# A minibinder at the strand edge of TsaE

The target was the tRNA threonylcarbamoyladenosine biosynthesis protein TsaE from Bacteroidota, possibly a single domain of it: MKHQWLAEKVDDLDAIAATIVQSFPSLRLFTLEGDLGSGKTSLVKAMGKVLGVDEIISSPSFAILQEYGDPVRIYHFDLYRLERSEELLEIGFEDYLYSPCYVFIEWPSIAEKWLKEHPLGKIDIEIMENNDRLVNLVI

The starting design was an 84-residue minibinder: DIDIRSPGTLLFRDARGRRRFRAVRFRLRRPRDSDEVVVELRAGRETATLRRPLSEVESLSADGAHRWAERLVQEYLEERARRQ

Predicted structure:
């Protein structure tokens, strides 16, 4: 099932985030794809606001995992720096997939075999020629 | 003023060059009227306080300051590993 939304400005991501959270209340696990600057982190920020997370959510540099909320509500993974799937075992990655928290995963390919065992929302953000963002969700 | 908190899991290299992952909590802040910033960190029972000139971060965005602090914590963990 594929869903699409158009964002003409950053504030539009707030409405899109609310729609995703409200329309798919059982969906907790999301992958994020899109070019640099497409709005991936901005969408996570928008979804965090819907979930009551007021912390500054930022793009990780050396962090493999960032946690948000007290108690934790969001796990944000960036797997770019991982080199081997065994490293996912070292960080206990699979346990997070069974968590009741929202889990957002950037650069998900190294984790693909774990992810296909779970309900997954695949988010892709395209930059349009007029600089709008097309947010795609595939369930 | 600067006040950024980040619990997470960081990648670093130990003394033998092996890739390691450490759960940390850190806070980047500027003490009132100081020309320095402070990164306070906790990793398990270990704590540390790292001080740097304000000039290294004052022109950075919030995202930039956060990544700068992550790098500083990662470098600390690597230096720590070399002493063990």
């Amino acid at each position: 099932m594929k869903h699409q939304w158009l964002a003409e400005k950053v504030d539009d991501l707030d409405a899109i985030a609310a729609t995703i959270v409200q329309s798919f209340p059982s969906l907790r696990l999301f992958t994020l794809e899109g070019d640099l600057g497409s709005g991936k982190t901005s969408l996570v920020k928008a979804m965090g606001k819907v979930l009551g997370v007021d912390e500054i959510i930022s793009s990780p540099s050396f962090a493999i995992l960032q946690e948000y909320g007290d108690p934790v509500r969001i796990y944000h993974f960036d797997l770019y720096r991982l080199e081997r799937s065994e490293e996912l075992l070292e960080i206990g990655f699979e346990d997070y997939l069974y968590s009741p928290c929202y889990v957002f995963i950037e650069w998900p390919s190294i984790a693909e075999k774990w992810l296909k065992e779970h309900p997954l929302g695949k988010i892709d953000i395209e930059i349009m020629e007029n600089n709008d963002r097309l947010v795609n969700l595939v369930i | 003023d600067i006040d950024i908190r980040s619990p997470g899991t960081l990648l670093f290299r130990d003394a033998r060059g092996r890739r390691r992952f450490r759960a940390v909590r850190f806070r980047l802040r500027r003490p009132r009227d100081s020309d320095e910033v402070v990164v306070e960190l906790r990793a398990g029972r270990e704590t540390a306080t790292l001080r740097r000139p304000l000039s290294e971060v004052e022109s950075l965005s919030a995202d930039g300051a956060h990544r700068w602090a992550e790098r500083l914590v990662q470098e600390y963990l690597e230096e720590r590993a070399r002493r063990q």

The site centred on a target strand running from Ile64 to Tyr68. Beside it lay a loop carrying Ser58, Ser61, Phe62 and Ala63, and a stretch from Arg81 to Ile91 that mixed charged and nonpolar side chains. The binder paired its first strand with the target strand, laid its second strand against the mixed stretch, and set its helix against the loop.

All structures were predicted, and every effect came from comparing computed interfaces, with nothing measured. Each round changed one binder residue in the running best.

## The binder's strands near the target's Arg81

Round 1 changed Arg19 to Gly, and predicted affinity was far lower. From the second strand, the arginine had formed salt bridges with the target's Glu83 and Glu87 and a hydrogen bond to the backbone of Arg81. Glycine could supply none of these and may also have loosened the strand. The variant could not be placed reliably on the target.

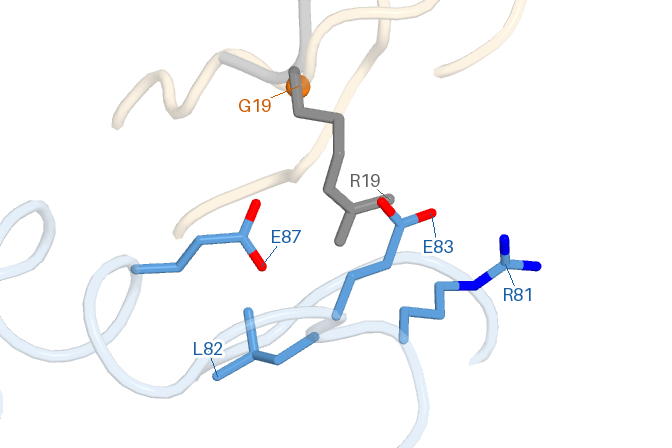
Arg19 to Gly near Arg81, Glu83 and Glu87, with the old side chain in gray, the new residue in orange and the target's residues in blue. Each close-up shows one of several predicted models, with close polar atoms joined by dashes; only those that persist from model to model count as bonds in the text.

In round 2, Leu11 to Ala gave what was expected to be a much weaker binder. This first-strand leucine had rested against the target's Ile64 and Arg81 while its backbone bonded to Phe62. No dependable complex emerged, but alanine was probably too short to cover the same surface.

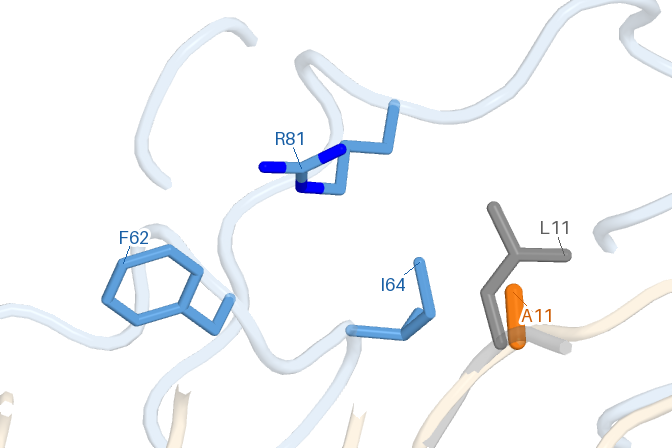
Leu11 to Ala, with the target's Phe62, Ile64 and Arg81.

Leu11 to Glu, in round 3, was predicted to be very harmful, and the binder's position was left uncertain. Glutamate might have paired with the target's Arg81, but it presumably brought a charge too close to the nonpolar Ile64.

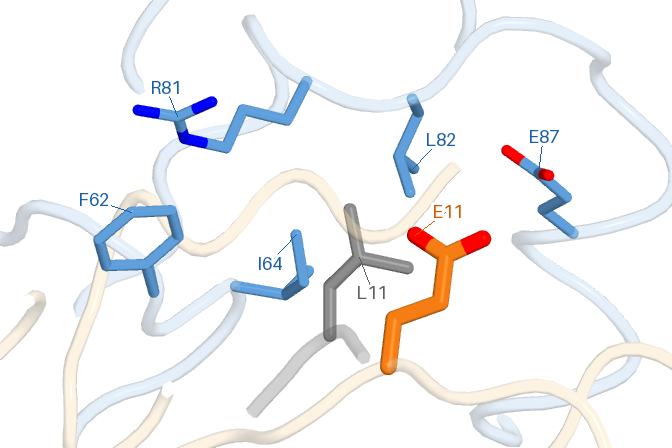
Leu11 to Glu, overlaid on the earlier design's pose, with the target's Phe62, Ile64 and Arg81.

Round 4 tried Arg19 to Lys, which badly underperformed in silico and yielded no trustworthy arrangement. Positive charge alone was evidently insufficient. Arginine's broad guanidinium group can donate hydrogen bonds in several directions, which may explain how it engaged the target's glutamates and backbone at once.

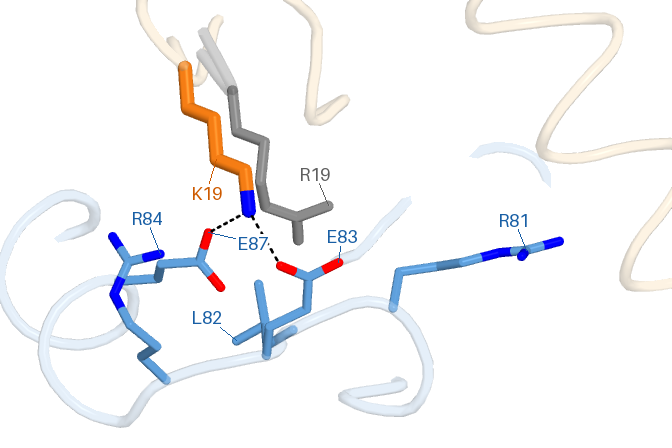
Arg19 to Lys, with the target's Arg81, Glu83 and Glu87.

## The helix face and the second strand

With Glu70 to Arg in round 5, predicted affinity fell steeply. This helix glutamate had hydrogen-bonded to the target's Gln66 and to the backbone of Ser61, Phe62 and Ala63. The variant's placement was unreliable, but a long, positive side chain plausibly fitted poorly against a loop presenting hydrogen-bond donors.

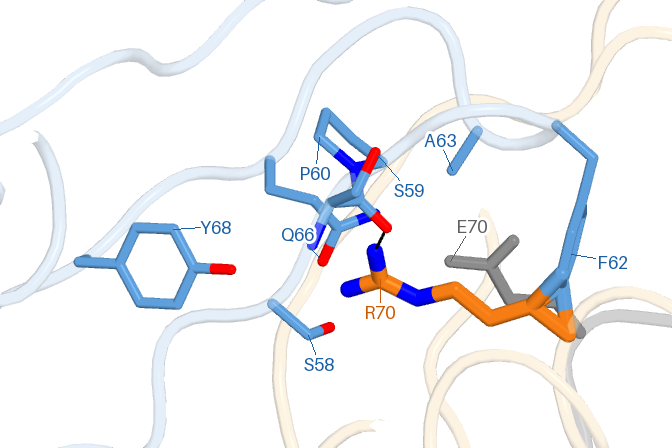
Glu70 to Arg, with the target's Phe62, Ala63 and Gln66.

Round 6, Phe21 to Val, was predicted to do great harm. The ring had reached from the second strand into a patch formed by the target's Ile64, Leu82, Glu87, Glu90 and Ile91. Valine was nonpolar too, but probably too small to span it, and no convincing complex was found.

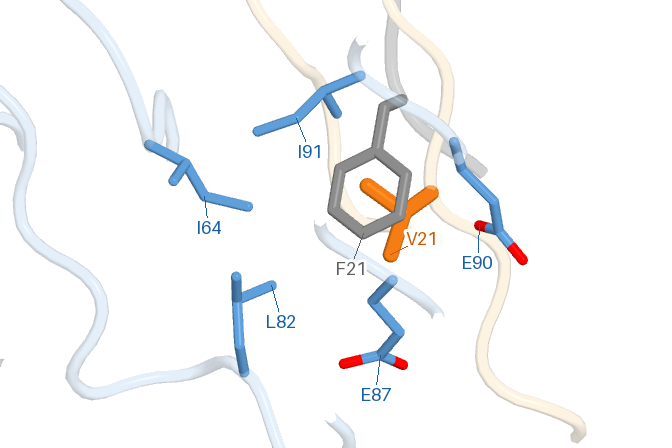
Phe21 to Val, with the target's Ile64, Leu82 and Ile91.

Phe21 to Asn followed in round 7 and was also expected to be a far weaker binder. Its docking remained unresolved, though a short polar amide seemed a poor match for the target's leucine and isoleucines.

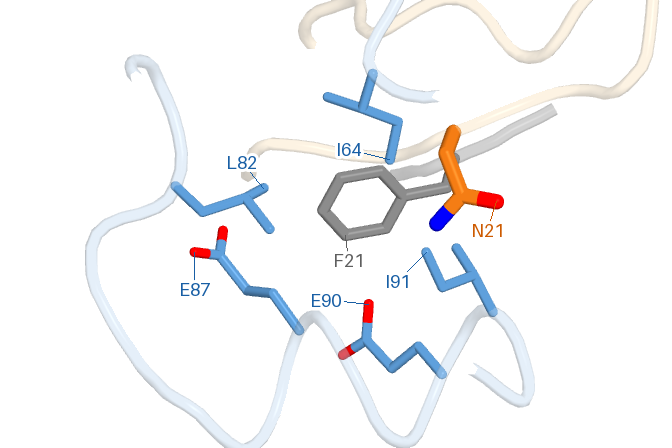
Phe21 to Asn, with the target's Ile64, Leu82, Glu87 and Ile91.

In round 8, Phe21 to Lys lowered predicted affinity sharply, again without a reliable structure. The target's Glu87 and Glu90 offered opposite charges, yet the three substitutions together suggested that this patch needed nonpolar bulk. The starting design remained the running best.

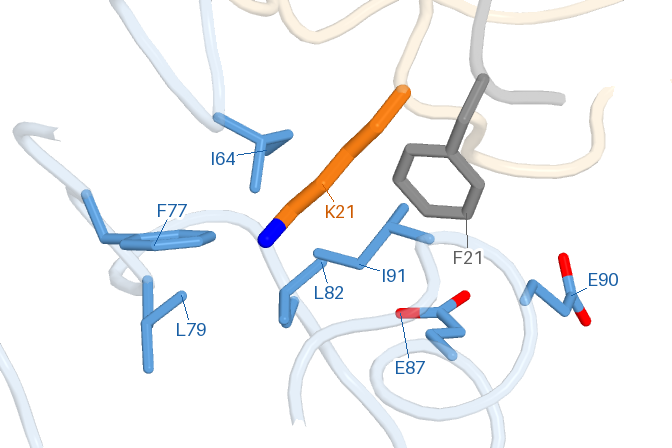
Phe21 to Lys, overlaid on the earlier design's pose, with the target's Leu82, Glu87, Glu90 and Ile91.

## Around the target's Phe62 and Ala63

Round 9 changed Leu10 to Tyr, and predicted affinity was higher. The first-strand leucine had touched only the target's Ala63, whereas tyrosine also reached Phe62. The added aromatic contact apparently outweighed the loss of the backbone bond between the binder's Leu11 and that same phenylalanine. Tyr10 was carried forward.

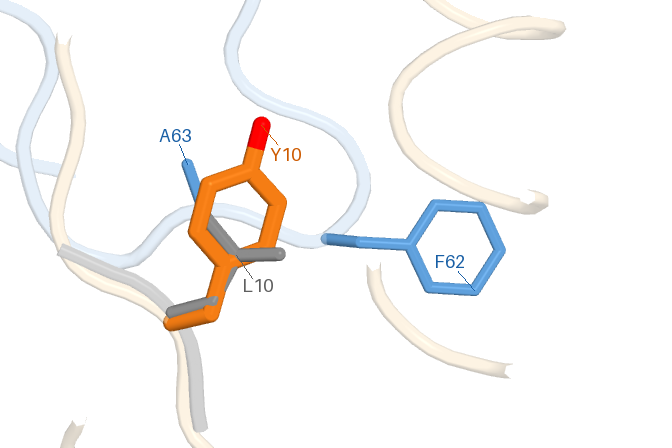
Leu10 to Tyr, with the target's Phe62 and Ala63.

Glu70 to Met, in round 10, outperformed the running best in silico. Methionine gave up glutamate's hydrogen bonds to the target's loop and Gln66, lying instead against Phe62 and Gln66, while the binder's Thr9 gained contact with the target's Leu65. Burying a charge costs favorable interactions with water, so a flexible, neutral side chain may have suited this spot better than either glutamate or arginine. Met70 was kept alongside Tyr10.

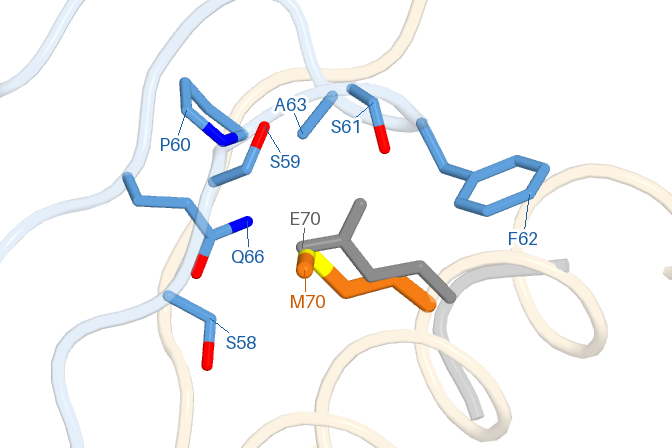
Glu70 to Met, with the target's Ser61, Phe62, Ala63 and Gln66.

Round 11 changed Gly8 to Val and was predicted to be strongly harmful. Glycine, in the first strand, had only grazed the target's Leu65 and Gln66, while valine pressed against Ala63 and Gln66. The binder's Tyr10, Ala62 and His66 lost contacts with the target's Ala63, Ile56 and Ser58, respectively. Other contacts formed, including the backbone bond from the binder's Leu11 to the target's Phe62, but the added bulk seemed to have shifted a close fit.

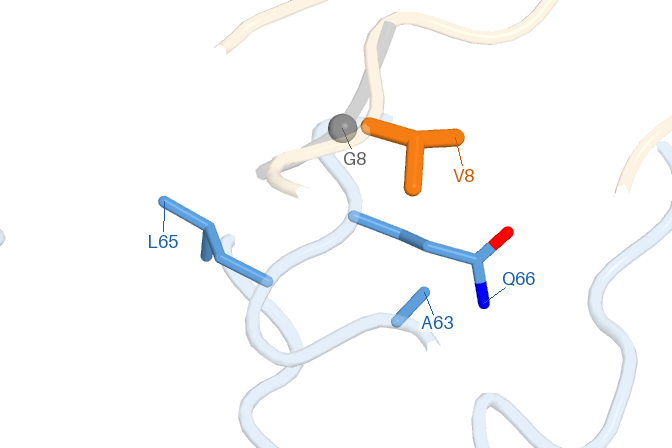
Gly8 to Val, with the target's Ala63, Leu65 and Gln66.

Arg71 to Met, in round 12, left predicted affinity about the same. Both side chains leaned from the helix onto the target's Phe62, suggesting that the contact did not depend on charge. The running best retained Arg71.

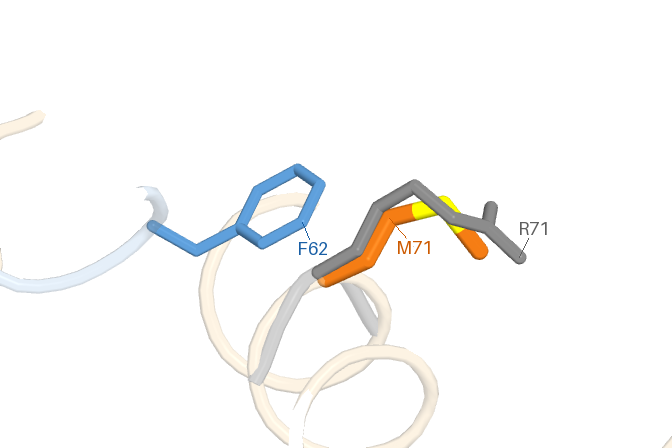
Arg71 to Met, with the target's Phe62.

## Along the paired strands

Round 13 repeated Leu11 to Glu, now with Tyr10 and Met70 present, and the variant was expected to be a much weaker binder. Leucine had touched the target's Ile64 and Arg81, with a backbone hydrogen bond to the latter. Glutamate stayed against Ile64 and replaced the Arg81 contacts with a salt bridge, while the binder's Arg13 gained another with the target's Glu83. These charge pairs apparently could not make up for losing a large nonpolar side chain.

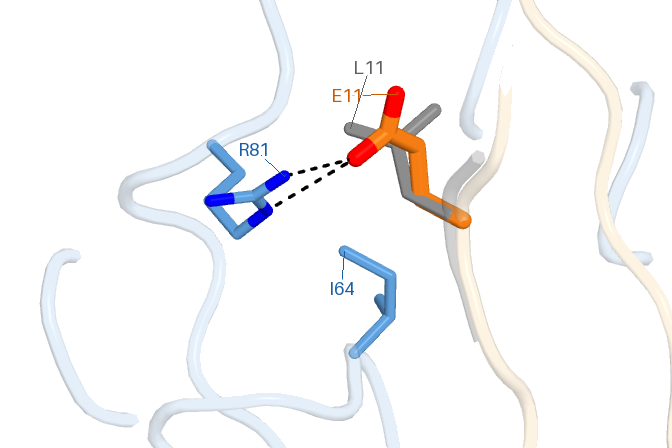
Leu11 to Glu, with the target's Ile64 and Arg81.

In round 14, Tyr10 to Arg underperformed by a wide margin in silico, and the complex could not be modelled with confidence. The target's Phe62 and Ala63 had accommodated leucine and tyrosine, but probably offered little to a charged group.

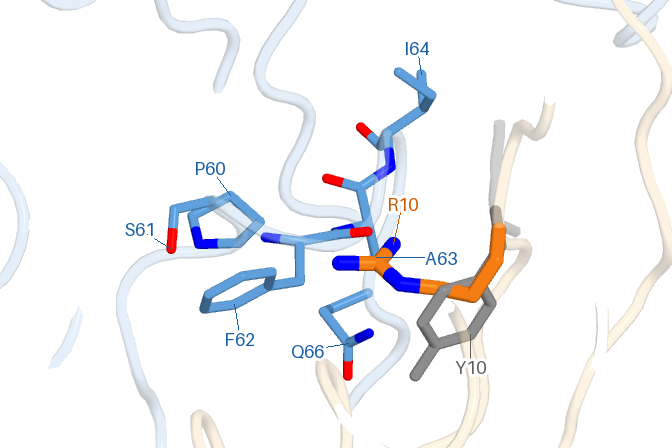
Tyr10 to Arg, overlaid on the earlier design's pose, with the target's Phe62 and Ala63.

Thr9 to Leu, in round 15, was predicted to be harmless. Leucine preserved the backbone bonds to the target's Ile64 and Leu65 and the side-chain contact with Leu65, and it also reached Ile91. The contacts did not explain why this extra reach brought no gain. Thr9 stayed.

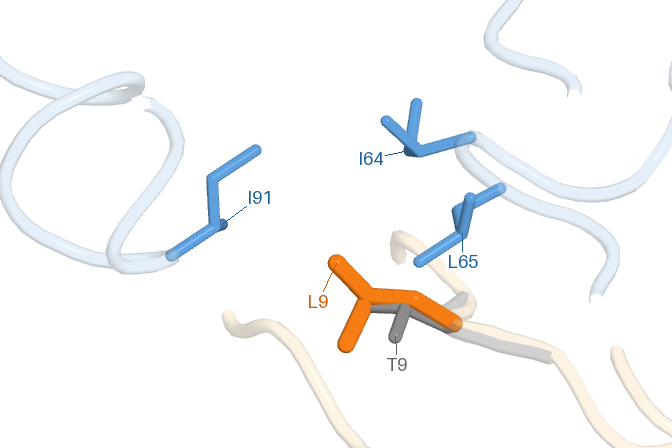
Thr9 to Leu, with the target's Ile64, Leu65 and Ile91.

Round 16 changed His66 to Asp in the helix, and predicted affinity dropped greatly. Histidine had hydrogen-bonded to the target's Ser58 and nestled against it and Tyr68, whereas aspartate scarcely reached Ser58. The binder's Pro7, Thr9 and Leu11 also lost contacts, so the histidine may have helped seat the first strand.

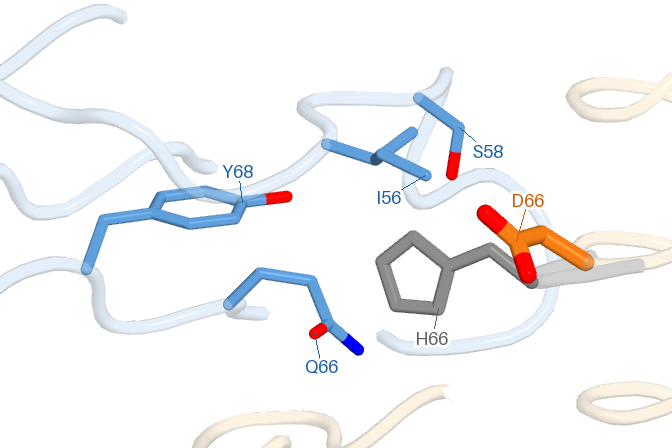
His66 to Asp, with the target's Ser58, Gln66 and Tyr68.

With Pro7 to Arg in round 17, the design was expected to be a stronger binder. Arginine retained proline's backbone bond and side-chain contact with the target's Glu67, then added a salt bridge to Glu55 and a hydrogen bond to the backbone of Gly69. Contact with the target's Ile64 passed from the binder's Leu11 to Thr9. The long, positive side chain probably helped by reaching polar partners unavailable to proline, and it was kept.

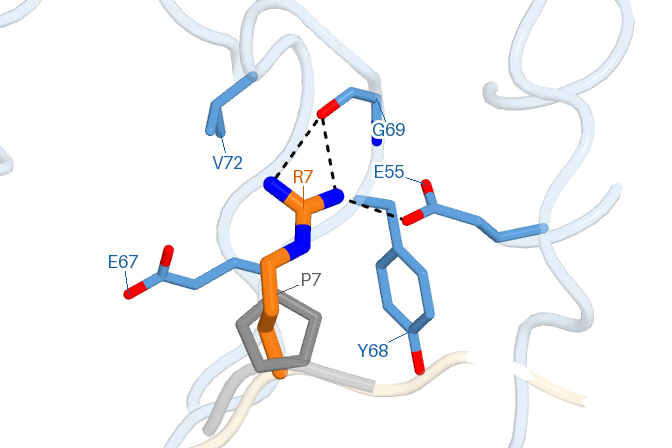
Pro7 to Arg, with the target's Glu55, Glu67 and Gly69.

## The interface as a whole

The best design combined Leu10 to Tyr, Glu70 to Met and Pro7 to Arg. It had a confidently modelled interface and far outperformed the start in silico.

Its sequence was: DIDIRSRGTYLFRDARGRRRFRAVRFRLRRPRDSDEVVVELRAGRETATLRRPLSEVESLSADGAHRWAMRLVQEYLEERARRQ

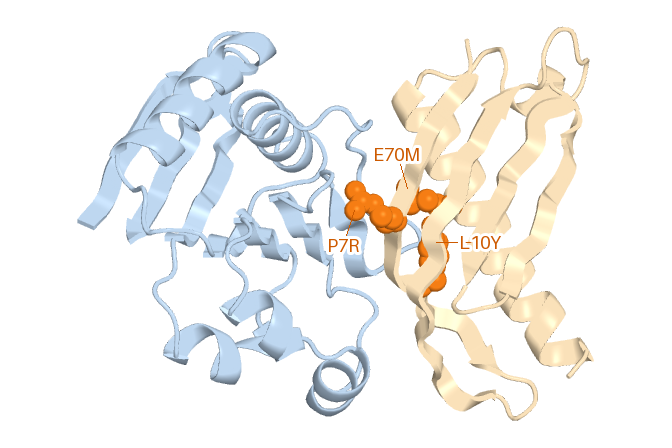
The final complex, with the target in pale blue, the binder in pale orange and the side chains that differ from the start as orange spheres.

The predictions favored a binder strand paired through its backbone with the target's Ile64, Leu65 and Glu67, with glycine leaving room at binder position 8. They favored nonpolar bulk from the binder's Phe21 in the patch around the target's Ile64, Leu82 and Ile91, and from its Leu11 beside the target's Arg81. Against the target's Phe62, they preferred an aromatic ring at binder position 10 and a flexible, neutral side chain at 70. Binder positions 9 and 71 tolerated the nonpolar replacements tried.

The favored polar groups were specific: the binder's Arg19 for the target's Glu83 and Glu87, its Arg7 for the target's Glu55, and its His66 for the target's Ser58. The predictions argued against shortening the side chains at binder positions 11, 19, 21 and 66, crowding position 8, or placing charges at 10, 11, 21 and 70, even where an opposite charge lay nearby.